Substitutions in a minibinder against a Bradyrhizobium glutathione S-transferase family protein

An arginine stands at the edge of a patch of leucines, placing a positive charge beside a greasy stretch of protein surface. It belongs to our target, a glutathione S-transferase family protein from an unclassified Bradyrhizobium, of which the sequence here may be a single domain.

The target sequence: MRPRVWTSDWYLFQGVCNVIIFQRIVGPQFFGTITDEAAIARAMPQARAVIAELSRLLGEQPFMVGDHLSLADLQAAPQASFLSLTPDWTELTAGHSNLVAWIERLEARPSFKSTTMAELTARAQAA

The starting design, a helical minibinder of 64 residues: SVKEMTEMYEKKFRAAMAIKDRSQRLFRLAFIASEMQIIAGDMEAFRKDPEWQKLLQRVKEGLQ

The predicted pose of the binder on its target:
């Protein structure tokens, strides 16, 4: 039910956020690329739209589908967390403090602390 | 359900493996692995599911 509603929004989120995350962090740190500011600038209008939609869906709820953690949160969290490390996050979440609080809530979870950032770093470096 | 999610992540894995650019392919696979690990970390049904775990292992192998 709710995972099916997320499929289209999730692909849009991935598409734009992956550009920003790759250009700011992953490309430079792990693949020696130079940040492509034009690519980021082209992605920002849709990134703003997707972030605004996520903010609207979250509203005042602690999690995306209500008062309990669900797959909707867990599927979005790794990319949202990585995006939050970029300077673009500050612009994107202007007026959306609920999203800032939301990702901080997810990042505090043991499952998130024990695996996500260290695993991504280790796997990208080993390649 | 776990089965439906496994089918979804199988499709994500196949799409990522089809990416010709190595840096983009590895980037996408790393996030797929991270998503699957976080889900299993918070949800026992996924953590204990052999098909979920087999797929996760295949994604990790694609990173190497």
């Amino acid at each position: 039910m709710r995972p099916r509603v997320w499929t289209s929004d999730w692909y849009l989120f991935q598409g734009v956020c992956n550009v920003i995350i790759f250009q700011r962090i992953v490309g430079p740190q792990f693949f020696g690329t130079i940040t492509d500011e034009a690519a980021i600038a082209r992605a920002m209008p849709q990134a703003r739209a997707v972030i605004a939609e996520l903010s609207r869906l979250l509203g005042e709820q602690p999690f995306m589908v209500g008062d309990h953690l669900s797959l909707a949160d867990l599927q979005a969290a790794p990319q949202a967390s990585f995006l939050s490390l970029t300077p673009d996050w500050t612009e994107l979440t202007a007026g959306h403090s609920n999203l800032v609080a939301w990702i901080e809530r997810l990042e505090a979870r043991p499952s998130f602390k024990s695996t996500t950032m260290a695993e991504l770093t280790a796997r990208a470096q080993a390649a | 359900s776990v089965k439906e999610m496994t089918e979804m992540y199988e499709k994500k894995f196949r799409a990522a493996m089809a990416i010709k650019d190595r840096s983009q392919r590895l980037f996408r696979l790393a996030f797929i692995a991270s998503e699957m690990q976080i889900i299993a970390g918070d949800m026992e049904a996924f953590r204990k599911d052999p098909e979920w775990q087999k797929l996760l292992q295949r994604v990790k192998e694609g990173l190497q």

Every structure described here is predicted, and every verdict on binding comes from a computed assessment of those structures, with nothing measured.

The binder's second helix makes most of the starting contacts. Near one end, its F27 lies against target N18, I21, F22 and V26; at the other, its D42 pairs with the arginine, target R109. From the first helix, binder Y9 forms a hydrogen bond to target Q75. Each mutant is made from, and compared with, the working design, meaning the best one so far. Substitutions are always in the binder.

The first mutant is I38L, in the second helix, where the isoleucine rests on target L74, P78 and F112. It comes out ahead in the prediction and becomes the working design. Leucine keeps those partners and adds target S111. Nearby, binder S34 gains a hydrogen bond to the backbone of target M117, and binder E35 meets target Q75. Moving the side chain's branch away from the backbone may let the helix seat more closely.

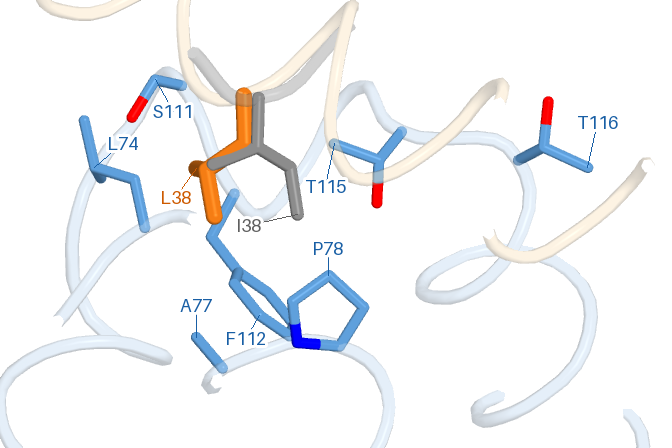
I38L among target L74, P78, S111 and F112, with the old side chain in gray, the new one in orange and target residues in blue. The close-ups each come from a single predicted structure, whose polar contacts are dashed; the text follows the consensus of the predictions, so the two can differ.

Next, M8Y is paired with D42E. The methionine, in the first helix, only grazes target Q75, while the aspartate touches target L69 and L74, forms the salt bridge with R109 and hydrogen-bonds to S111. The pair is predicted to be beneficial, and both are kept. Tyrosine remains marginal, whereas glutamate preserves the aspartate's interactions and also lies against target R109 and S111. Its extra methylene is a plausible source of the gain, though neither substitution is tested alone.

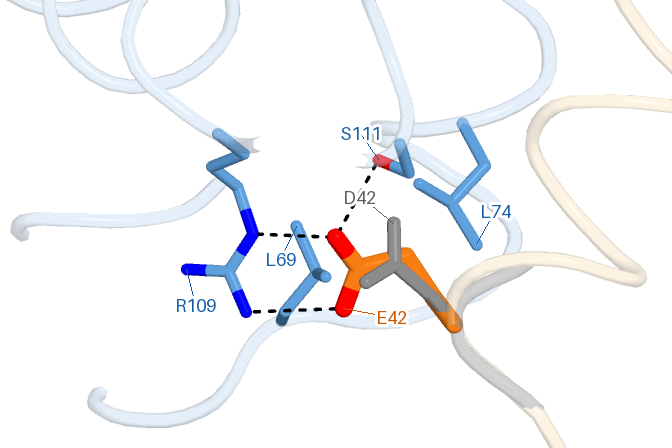
D42E with target L69, L74, R109 and S111.

F27T and A30S both fall in the second helix. The phenylalanine covers target N18, I21, F22 and V26, and the alanine brushes target T116, M117 and L120. The prediction is neutral, so the working design stands. Threonine retains only target V26, and serine behaves much like alanine. The contacts do not explain why losing the ring costs so little.

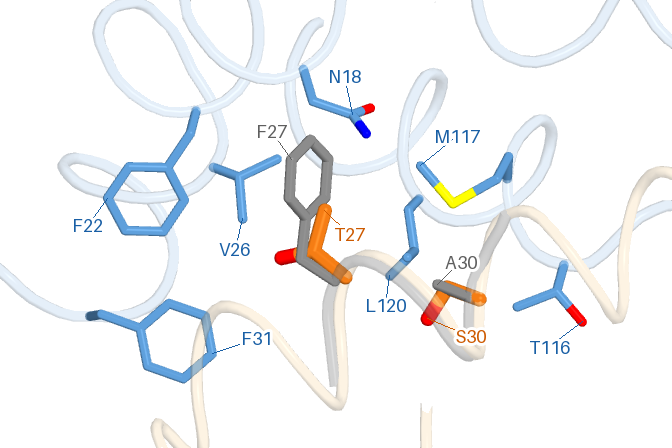
F27T and A30S with target N18, F22, V26, M117 and L120.

Another mutant combines R28E, F31Y and E42P along the same helix. Binder R28 skims target N18, binder F31 sits against target I21, P78, Q79, F82 and M117, and binder E42 holds target R109 and S111. This one comes out far behind in the prediction. It cannot be placed reliably on the target, so there are no new contacts to read. Proline is a natural suspect, since it removes the charge and lacks the backbone hydrogen a helix uses, but the other two substitutions may contribute.

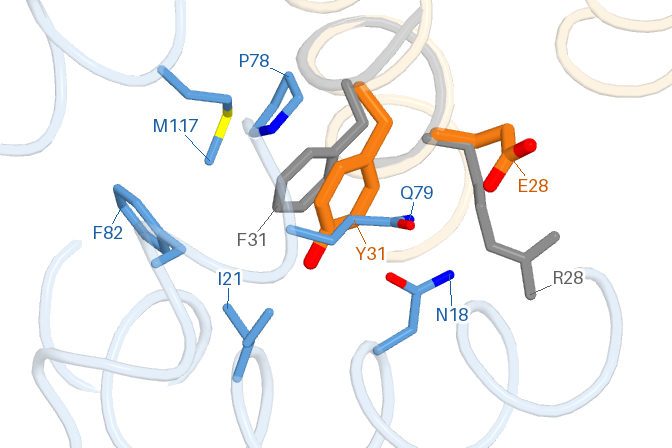
F31Y and R28E, laid onto the earlier design's pose, near target N18, I21, P78, Q79 and F82.

Y8V replaces a tyrosine that just reaches target Q75. It is predicted to be neutral and is not kept. Valine makes no lasting contact with the target, while binder A30 settles against target M117. The ring at position 8 appears to contribute little.

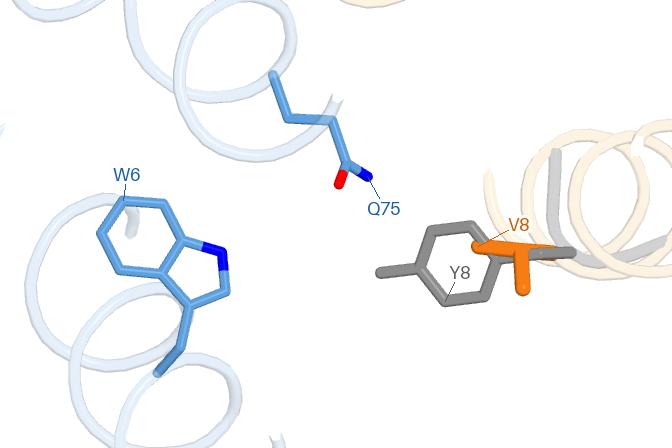
Y8V with target W6 and Q75.

In I39R, the residue replaced is a second-helix isoleucine lying on target L71 and L74. The substitution is predicted to be strongly deleterious. Arginine still touches both leucines, and binder E35 gains a hydrogen bond to target Q79. However, binder Y9 loses its bond to target Q75, binder M5 leaves target L71, and binder E35 leaves target P78. A long, charged side chain probably fits poorly on this nonpolar patch and displaces its neighbors.

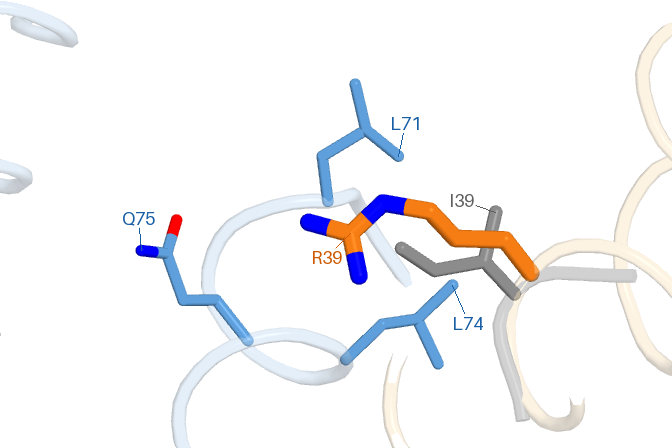
I39R beside target L71, L74 and Q75.

Y8F removes the hydroxyl from the tyrosine that grazes target Q75. The mutant comes out level with the working design, which stays as it is. Phenylalanine makes only glancing contact with target Y11 and Q75, again suggesting a tolerant position at the rim.

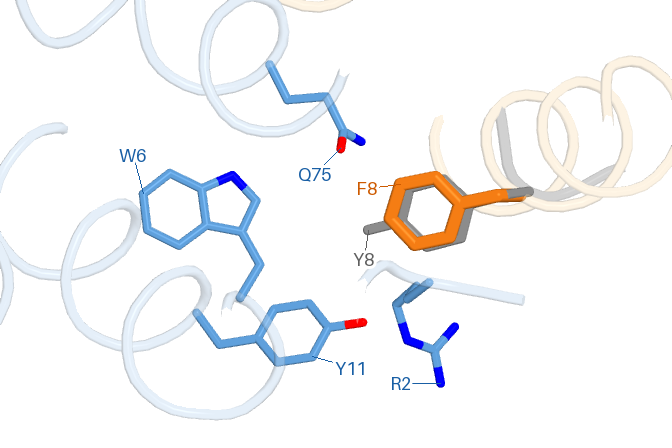
Y8F with target R2, W6, Y11 and Q75.

Y8L alters that same tyrosine, this time together with E35L, at a mid-helix glutamate that rests on target Q75 and P78. The prediction puts the pair far behind. Binder L8 has no steady partner, L35 keeps the glutamate's partners, and binder F31 loses target I21. Because position 8 has tolerated both valine and phenylalanine, E35L is the likelier cause. A polar side chain may suit the glutamines on this part of the target better.

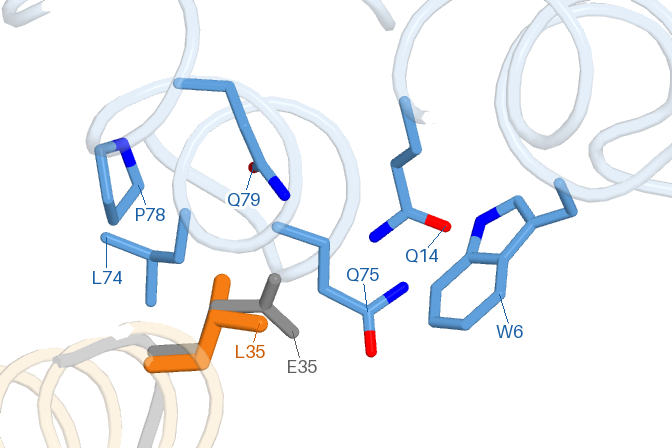
E35L among target Q14, Q75, P78 and Q79.

L38F returns to the leucine that contacts target L74, P78, S111 and F112. It is predicted to be beneficial and joins the working design. The ring gives up target P78 but reaches A77, L106 and R109 while keeping the other partners. This looks like a pocket with more room than either isoleucine or leucine can fill.

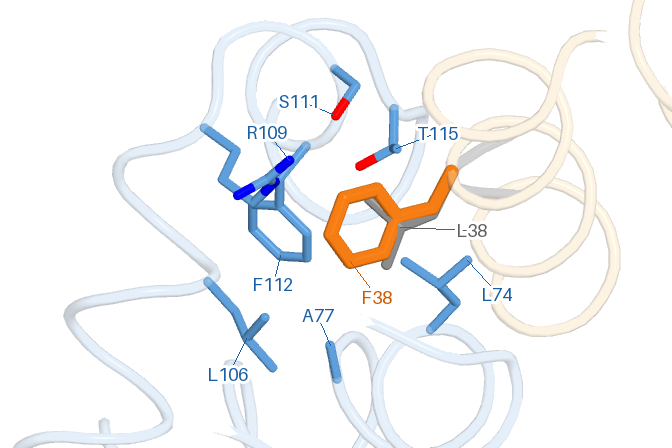
L38F with target L74, A77, L106, R109 and F112.

M5H is then combined with E35L. The first-helix methionine touches target L71 and Q75, and the glutamate touches target Q75 and P78. Together they are predicted to be strongly deleterious. Histidine keeps only target L71, and leucine retains the glutamate's partners; target P78 loses binder S34 and gains binder F38. Two large setbacks now share E35L, which strengthens the suspicion without isolating it, and the contacts offer no clear mechanism.

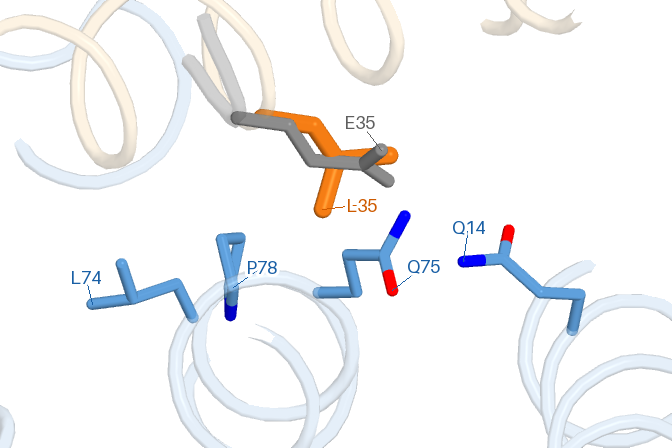
E35L with target Q14, L74, Q75 and P78.

Y9F takes the hydroxyl off the first-helix tyrosine that hydrogen-bonds to target Q75. It comes out behind in the prediction. The ring lies against the glutamine but cannot make the bond, and binder M5 also loses contact with that residue. With only a hydroxyl separating the two designs, the missing bond is the likely reason.

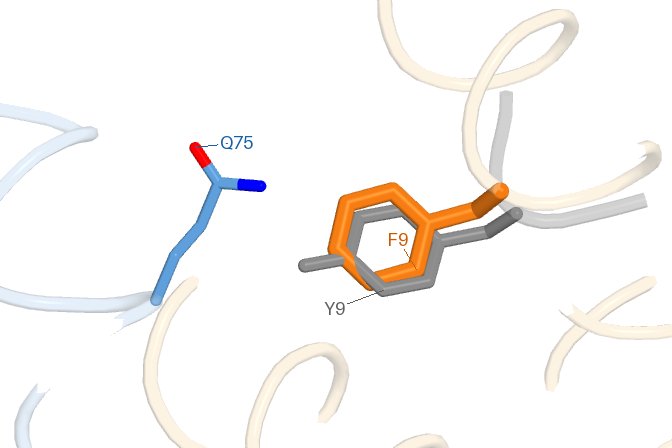
Y9F next to target Q75.

E4I, R28E and G41N arrive together. Binder E4, in the first helix, has no consistent target contact, while in the second helix R28 brushes target N18 and G41 brushes target S111. The combination is predicted to be deleterious. Isoleucine stays clear of the target, yet binder E28 hydrogen-bonds to target N18, and binder N41 bonds to target S114 and the backbone of S111. Among other shifts, binder F31 trades target I21 for N18, and binder E42 lies less closely against target R109. New hydrogen bonds may not repay the cost of stripping water from polar groups, though no single substitution can be blamed.

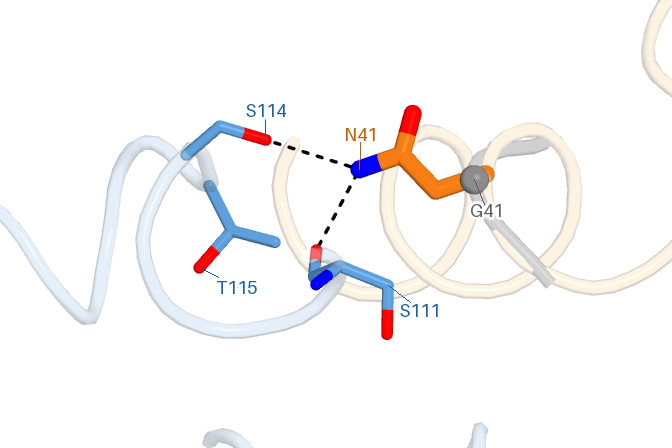
G41N with target S111, S114 and T115.

F46Y adds a hydroxyl to a third-helix phenylalanine that leans on target L71. The prediction is essentially unchanged, and phenylalanine stays. Tyrosine touches the same leucine, so the shared ring presumably does the work.

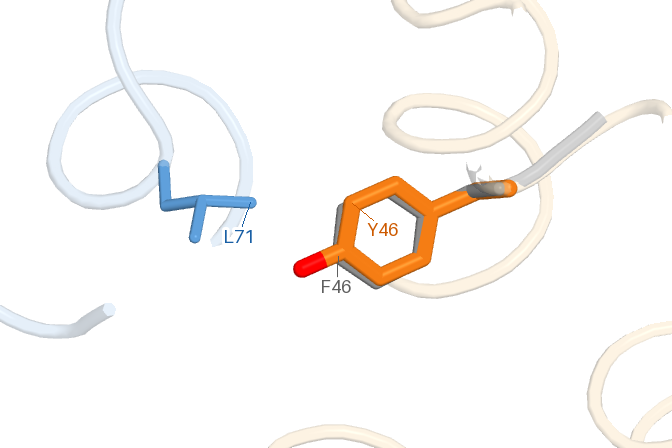
F46Y beside target L71.

Y9S exchanges the tyrosine bonded to target Q75 for a much shorter hydroxyl-bearing residue. This mutant falls behind in the prediction. Serine makes no steady contact, and binder E35 loses target P78. A hydroxyl seems useful here only if the side chain can carry it to the glutamine.

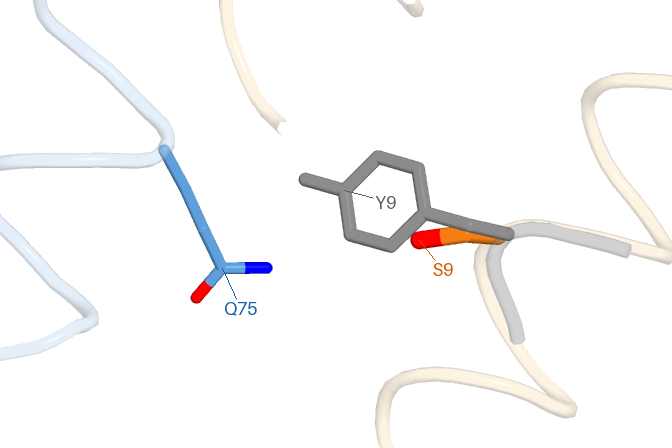
Y9S and target Q75.

Y8M and F38I restore two starting residues. The tyrosine now skims target W10, Q14 and Q75, and the phenylalanine contacts target L74, A77, L106, R109, S111 and F112. The predicted effect is strongly deleterious. Methionine finds target W6, while isoleucine picks up target P78 and T115 but loses A77, L106 and R109. Binder S34 and E35 also shed contacts. An underfilled pocket would agree with the earlier results at position 38, although Y8M may share the blame.

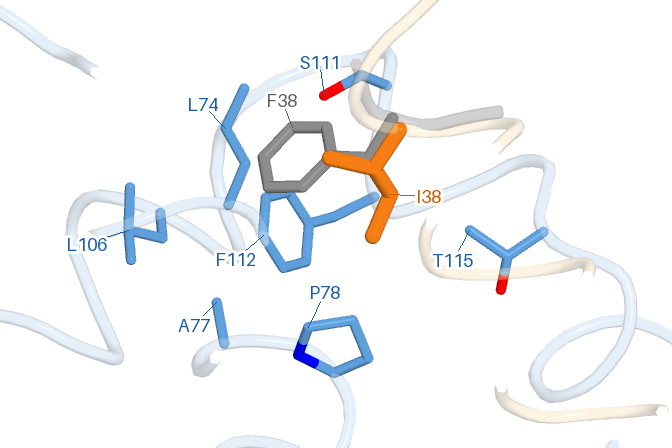
F38I among target L74, A77, P78, L106 and F112.

With Y9W, a larger ring replaces the tyrosine that bonds to target Q75. It is predicted to be deleterious. Tryptophan rests on the glutamine without a hydrogen bond, and binder M5 loses its contact there. All three replacements suggest that tyrosine offers a particular combination of reach and bonding geometry.

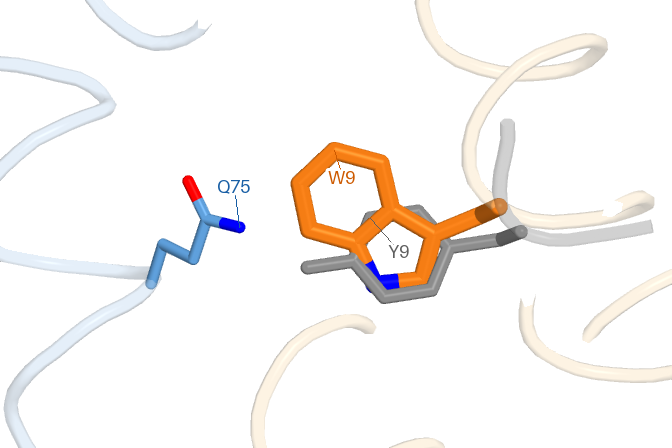
Y9W beside target Q75.

S23P, F31T and Q37E span the second helix. Binder S23 touches target F22 and the target's own F31; binder F31 lies on target I21, P78 and Q79; and binder Q37 contacts target T115 and hydrogen-bonds to the side chain and backbone of T116. The mutant comes out ahead in the prediction, and all three are kept. Proline and glutamate preserve their predecessors' contacts, while threonine meets target Q79 and M117. Binder R28 settles onto target N18, and binder M5 loses target Q75. Proline is often comfortable at the start of a helix, and the smaller threonine may ease the fit, but the credit cannot be divided.

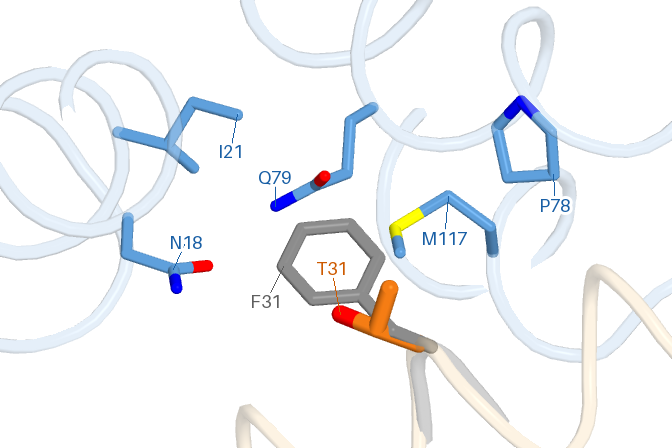
Binder F31T with target N18, I21, P78, Q79 and M117.

This working design is the best overall. It carries M8Y, S23P, F31T, Q37E, I38F and D42E, has a confidently modelled interface, and comes out far ahead of the start in the prediction.

Its sequence: SVKEMTEYYEKKFRAAMAIKDRPQRLFRLATIASEMEFIAGEMEAFRKDPEWQKLLQRVKEGLQ

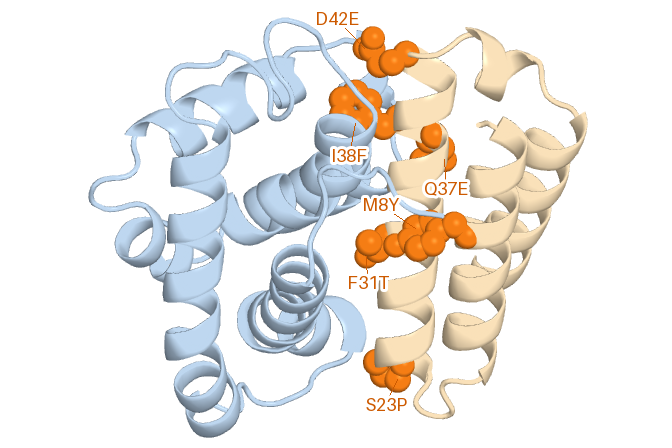
The whole final complex, with the target in pale blue, the binder in pale orange and side chains that differ from the start as orange spheres.

Against this target, the predictions favor a helix that places a large nonpolar side chain at position 38, with phenylalanine the best tried, between target L74, A77, L106 and F112. They favor keeping isoleucine at 39 over target L71 and L74, and tyrosine at 9 to hydrogen-bond with target Q75. Glutamate at 35, near the target's glutamines, and at 42, facing target R109 and S111, also appears preferred, although that evidence comes from combined substitutions. Binder positions 8, 27, 30 and 46 allow some variation, and position 31 does not require an aromatic ring. The predictions argue against arginine on the leucine patch, a smaller residue at 38 and any loss of the hydrogen bond from position 9, and more tentatively against leucine at 35 and proline at 42.